# Substitutions in a minibinder against a PDZ domain-containing protein

The target was a PDZ domain-containing protein from Dorylaimia, possibly just one domain of it.

Target sequence: MSTTETVTVRMSRSDPSTIWGFRLHGGKEFSTPLVISKVTERSLSERAGLKEGDQVVSISGRSAASMFHKEAQEAIFACGDNVELVVQRY

Starting binder: SKKRFSEAEVLYDLLDELFEKAKEFKEKFKSQGGSRKTRKQLEKFYKEMKEEFKEEVRRRLKDLKKPSLRRVILYEIEEYLDTFYWNIQQLLR

The two are predicted to dock like this:
């Protein structure tokens, strides 16, 4: 069986100008999975337990399986100050 | 807020524009194949788009009263360019 782990990462901010602190690679236009490529030290993302290499499964309940990269960015921006990422971790 | 929606529209519009420019570049790359010339063209595209869209963020937000999400929008624009640059470099490998 797979040795993968499904992790739910929930984070909130009090100021919409605060950067979450993660970056993404991949997406449909690149024919590769959406993957967390960077987590900034001491960021909300790091504190919430997000890790580099996490494959994004959903963004606040919306499936990420067929998202363009820009759609993922737009979806996260549209979540406002409360974001839930479901990720698959190896 | 109404102001946040206006800034969101700036972000969405700029991402759409960047997506189209990146798509056009990618199609040229596919027809030419990987080469040292193509790698130089990618680097030039990346640098030019980065400066162009940084200026566009400033220009489009200038018309909004007290824009509050400038750094967030710049972060998202740079994030898309970085992922595009990284992904195309992998294809050139």

All structures and binding outcomes described here were predicted by computer, and none was measured.

## Around target S17, I19 and F77

The first candidate carried S68A, in a binder loop where serine only grazed target S17. It ranked about level with the starting design, which remained the incumbent. Alanine also grazed S17, and binder V72 lost contact with target F77. The serine hydroxyl apparently contributed little.

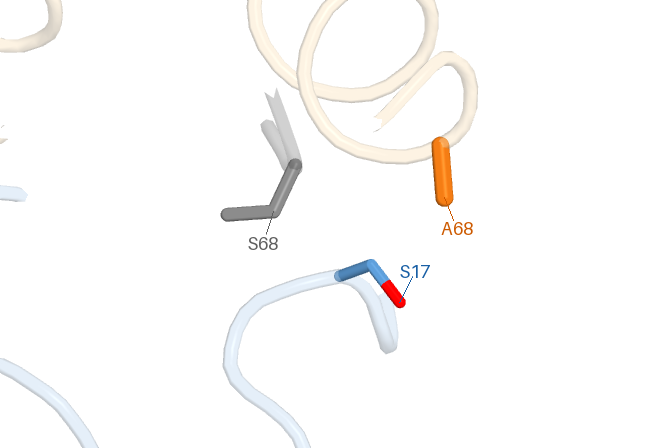
S68A near target S17, with the old binder laid onto the new pose, the old side chain gray, the new one orange and the target residue blue. The close-ups each come from a single predicted structure, whose polar contacts are dashed; a bond that most other predictions lack is treated as absent in the text.

Y12I replaced a tyrosine in the binder's helix 1 that lay against target E74 and F77. Computed binding was essentially unchanged, and the incumbent stayed. Isoleucine touched only E74, suggesting that this position's contact with F77 was dispensable.

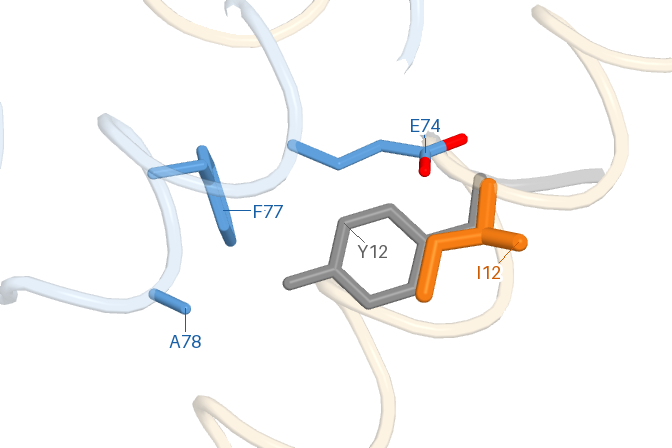
Y12I with target E74, F77 and A78.

Next door, L11I altered a leucine that also rested on target F77. This candidate ranked far lower. No reliable pose emerged, so contacts could not explain the drop, though isoleucine branches closer to the backbone and may have fitted the helix poorly.

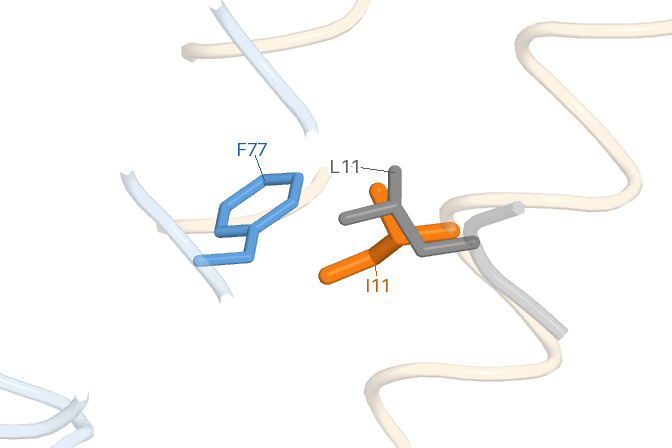
L11I beside target F77.

In helix 3, Y75E replaced a tyrosine that packed against target I19 and R23 and hydrogen-bonded to the backbone of target F22. Computed binding went down. Glutamate merely brushed I19 and R23, while binder V72 left target F77 and binder Y12 gained a hydrogen bond to the backbone of target E74. A negative charge near R23 seemingly could not make up for the ring's packing and the lost bond.

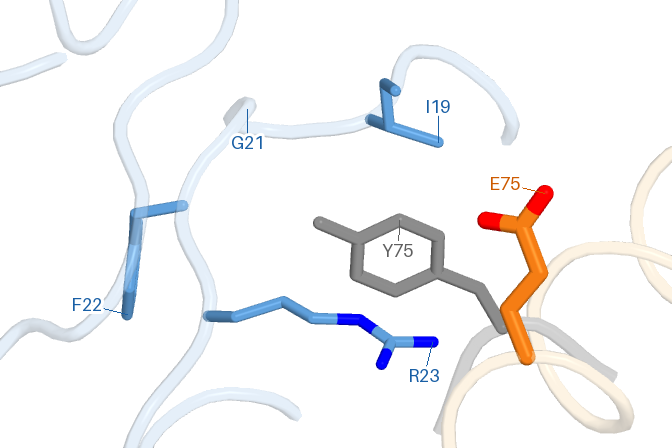
Y75E with target I19, G21, F22 and R23.

## Facing target K70 and Q73

L15Y put an aromatic ring in helix 1, where leucine had leaned on target Q73. The substitution was expected to reduce affinity sharply. The binder could not be placed with confidence, perhaps because tyrosine needed more room than leucine.

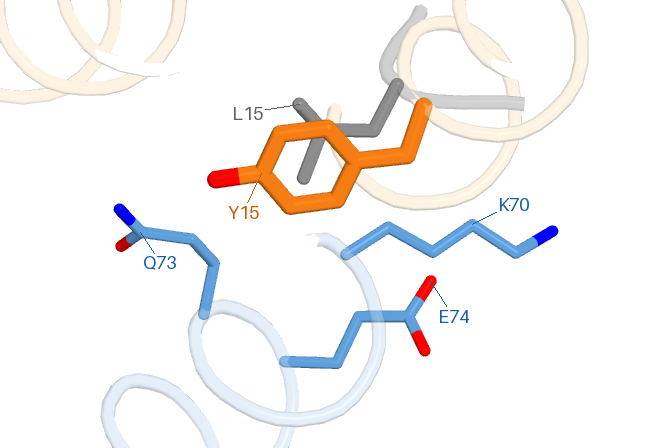
L15Y with target K70, Q73 and E74.

L15N exchanged the same leucine, against target Q73, for a polar amide. It ranked far below the incumbent. Asparagine hydrogen-bonded to Q73 and touched target K70, but binder F19 lost its packing with target F68 and K70. Leucine may have supported the neighboring contacts in a way that a new hydrogen bond could not.

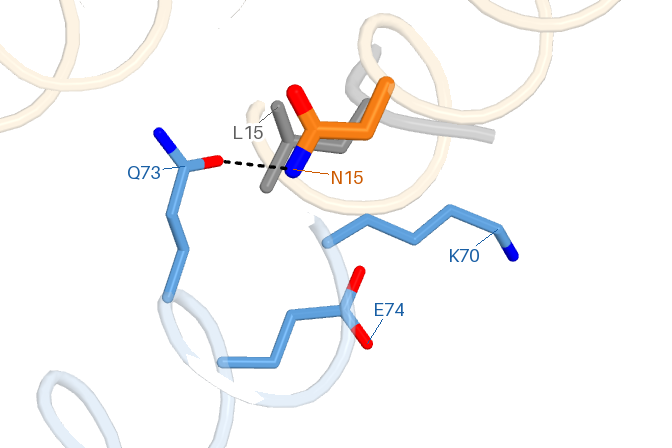
L15N beside target K70, Q73 and E74.

E79K reversed a charge in helix 3. The glutamate had packed against target R23 and L24 and formed hydrogen bonds with the L24 backbone and target H69 and Q73. Computed binding fell steeply, leaving no dependable pose. Lysine's side chain cannot accept hydrogen bonds, and its charge may have been unwelcome beside R23.

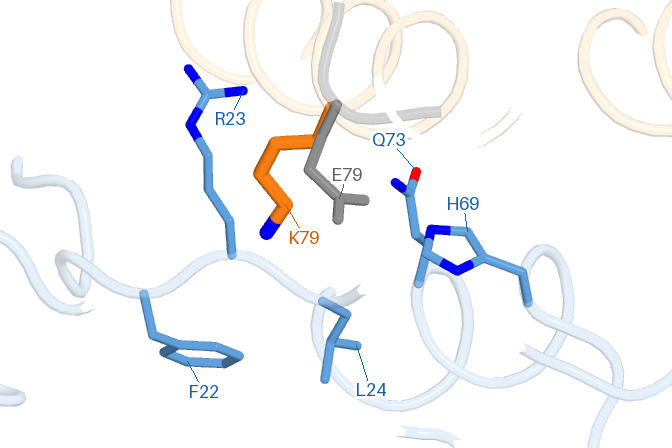
E79K with target F22, R23, L24, H69 and Q73.

Back in helix 1, D16P replaced an aspartate that formed a salt bridge with target K70 but sat near the like charge of target E74. The candidate ranked much lower, and its placement was uncertain. Proline both removes the charge and tends to disrupt helices, so either effect could have been responsible.

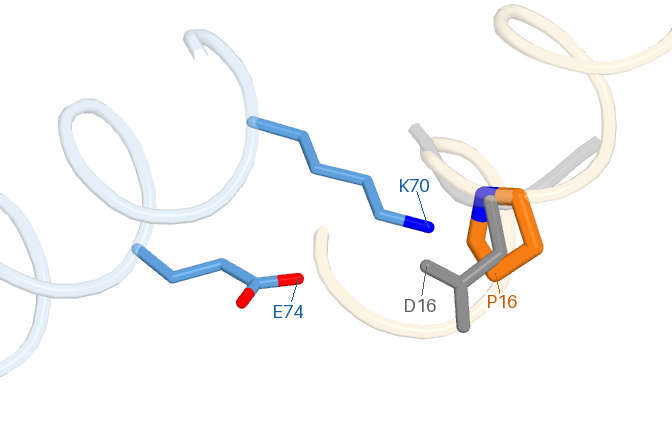
D16P near target K70 and E74.

## Target F77 and the strand at L24

A8I enlarged a helix 1 alanine that sat against target F77. A large loss of affinity was predicted. Isoleucine still touched F77, so the contacts offered no explanation, although the space may have suited only a small side chain.

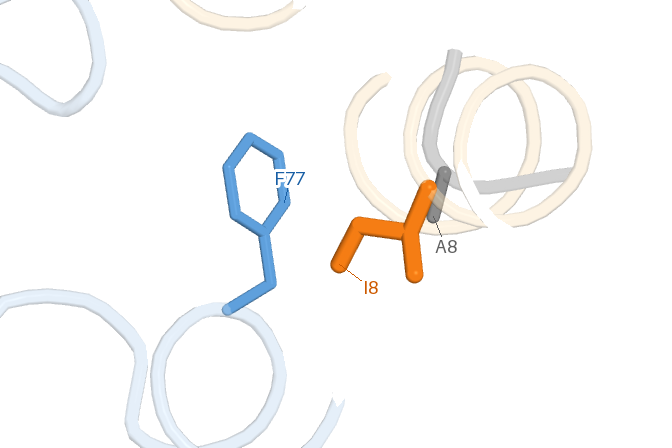
A8I beside target F77.

E79R revisited the glutamate that lay along target R23 and bonded to target L24, H69 and Q73. Computed binding dropped a long way, and no convincing arrangement was found. Like lysine, arginine is a long, positive hydrogen-bond donor, probably a poor match for a site that had held an acceptor.

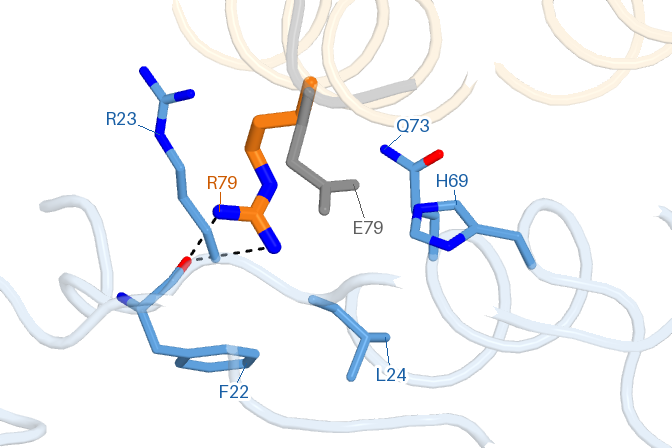
E79R with target F22, R23, L24, H69 and Q73.

V72L lengthened a helix 3 valine nestled among target S17, I19 and F77. The candidate ranked lower. Leucine kept S17 and F77 but lost I19, while binder I73 gained contact with F77. Valine's compact shape may have bridged this patch better.

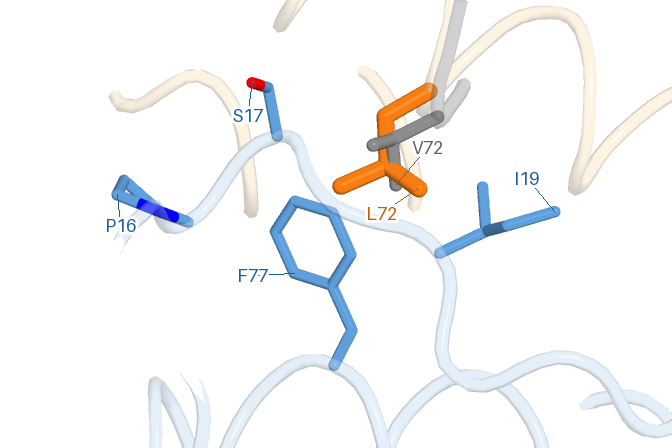
V72L among target P16, S17, I19 and F77.

## From target F30 across to H69 and Q73

Toward the end of helix 3, N87V replaced an asparagine resting on target F30. The ranking hardly moved, and the starting design remained the incumbent. Valine also met F30, suggesting that a small nonpolar group offered no advantage there.

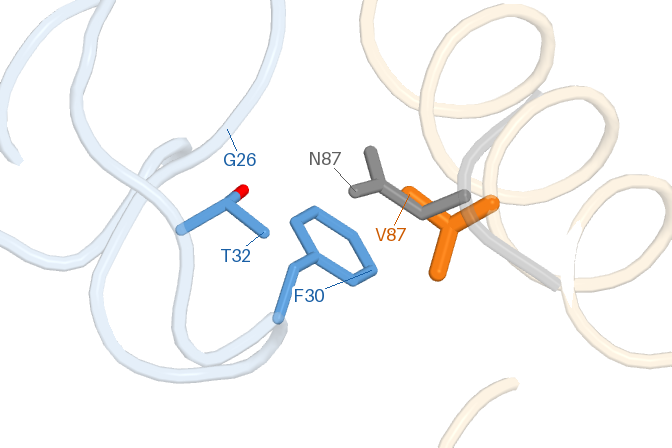
N87V with target G26, F30 and T32.

One helical turn earlier, T83I changed a threonine that touched target H25, F30 and H69 and hydrogen-bonded to the backbone of target G26. This was expected to reduce affinity greatly. The modelled complex was unreliable, possibly because a bulkier, nonpolar side chain could not satisfy the target's polar groups.

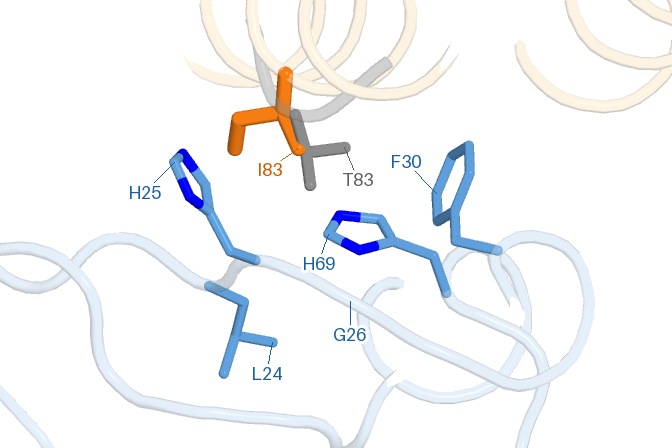
T83I with target L24, H25, G26, F30 and H69.

L15V shortened the helix 1 leucine that met target Q73. It ranked far lower and yielded no trustworthy pose. With larger, polar and smaller replacements all faring poorly, position 15 appeared to need leucine's shape as well as its nonpolar character.

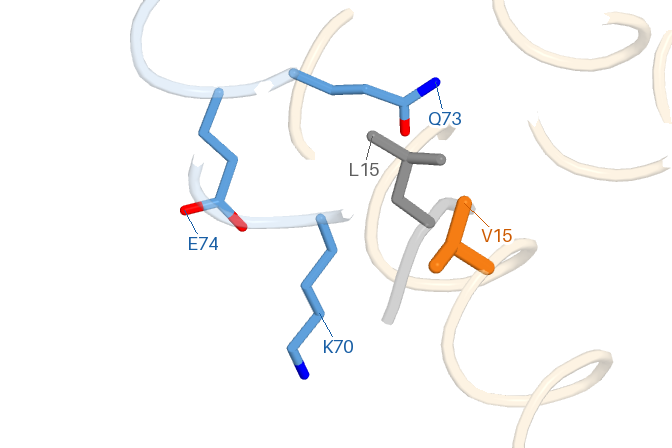
L15V near target K70, Q73 and E74.

N87Y brought an aromatic ring to the position where asparagine touched target F30. Computed binding went up, and this candidate became the incumbent. Tyrosine had the same partner, but its broad ring plausibly covered F30 better than asparagine or valine had.

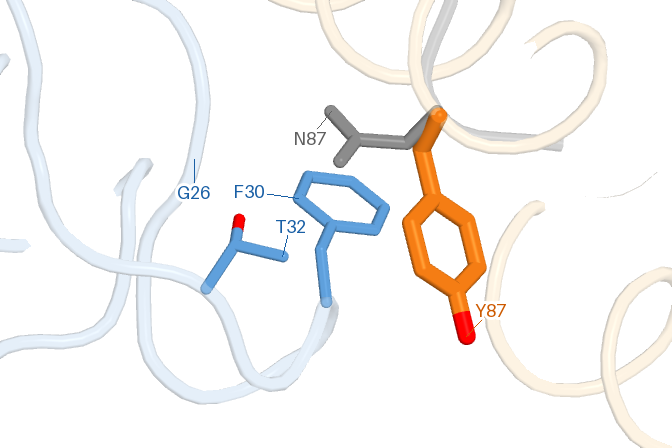
N87Y beside target G26, F30 and T32.

With N87Y carried forward, T83N replaced the threonine that bonded to the backbone of target G26 and contacted target H25, F30 and H69. The substitution was expected to enhance affinity, and the candidate took over as incumbent. Asparagine kept the G26 bond and the packing with F30 and H69, and added hydrogen bonds to H25 and the backbone of target L24. Elsewhere, the backbone of binder Y75 bonded to target R23, and binder W86 reached target T32. An amide donates and accepts hydrogen bonds through separate atoms, which probably suited this strand better than threonine's lone hydroxyl or isoleucine's hydrocarbon.

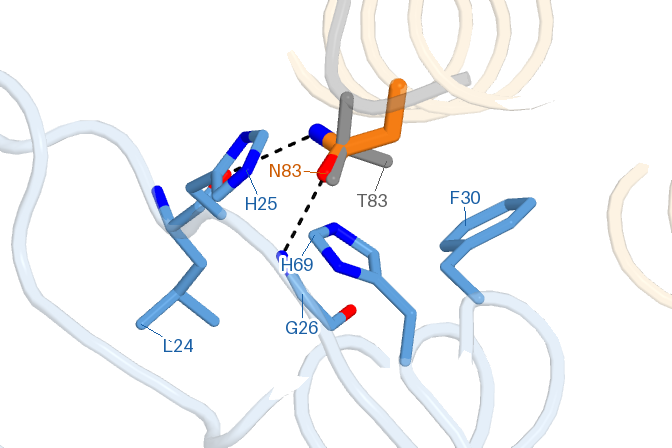
T83N among target L24, H25, G26, F30 and H69.

On that incumbent, E79N shortened and neutralized the glutamate that packed against target R23, L24 and H69 and bonded to the L24 backbone, H69 and target Q73. The candidate ranked lower and was set aside. Asparagine retained only the R23 contact. Binder N83 and Y75 lost their new bonds to L24 and R23, respectively, and binder Y80 stopped packing against target E29.

There were gains too: binder L15 touched target K70, binder K26 bonded to the backbone of target E29, and binder D82 formed a salt bridge with target R23. These did not compensate. Taken with lysine and arginine, the result suggested that position 79 needed glutamate's reach, its negative charge, or both.

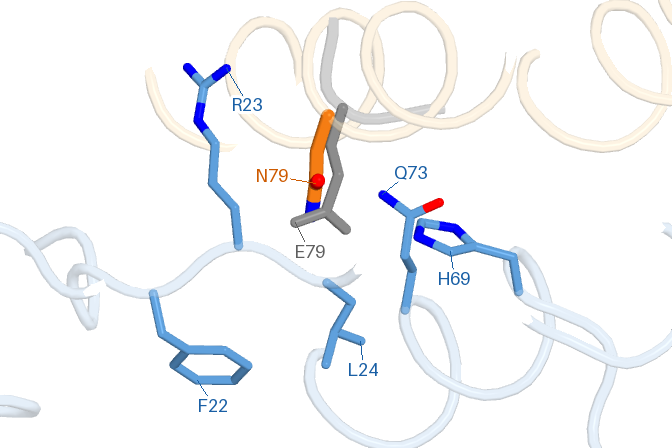
E79N with target F22, R23, L24, H69 and Q73.

## The interface as a whole

The best design combined N87Y and T83N. It ranked higher than the start, and its interface was predicted with confidence.

Final binder: SKKRFSEAEVLYDLLDELFEKAKEFKEKFKSQGGSRKTRKQLEKFYKEMKEEFKEEVRRRLKDLKKPSLRRVILYEIEEYLDNFYWYIQQLLR

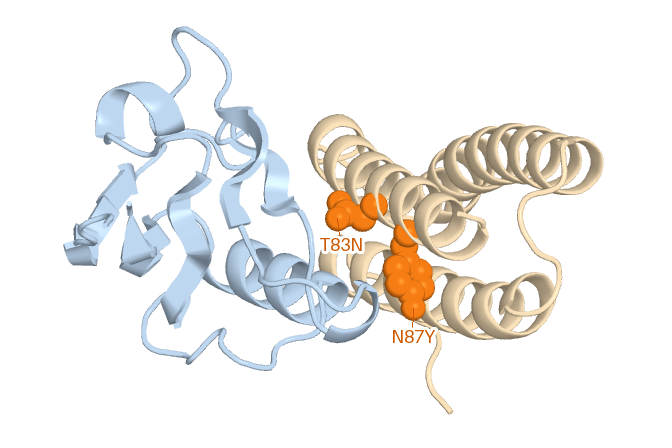
The final complex, with the target pale blue, the binder pale orange and the side chains from T83N and N87Y as orange spheres.

The predictions favored a polar center on binder helix 3, with glutamate at 79 and asparagine at 83 hydrogen-bonding to the target's backbone and nearby side chains. Tyrosines were preferred on either side, at binder position 75 against target I19 and R23 and at 87 against target F30. Close-fitting nonpolar residues also appeared important: binder A8, L11 and V72 around target F77, and binder L15 against target Q73. Binder positions 12 and 68 each tolerated the one substitution tried.

The predictions argued against a positive or short neutral residue at binder position 79, a bulky nonpolar one at 83, glutamate at 75 and proline at 16. They also disfavored added bulk at 8 or 72, and even modest reshaping of the leucines at 11 and 15.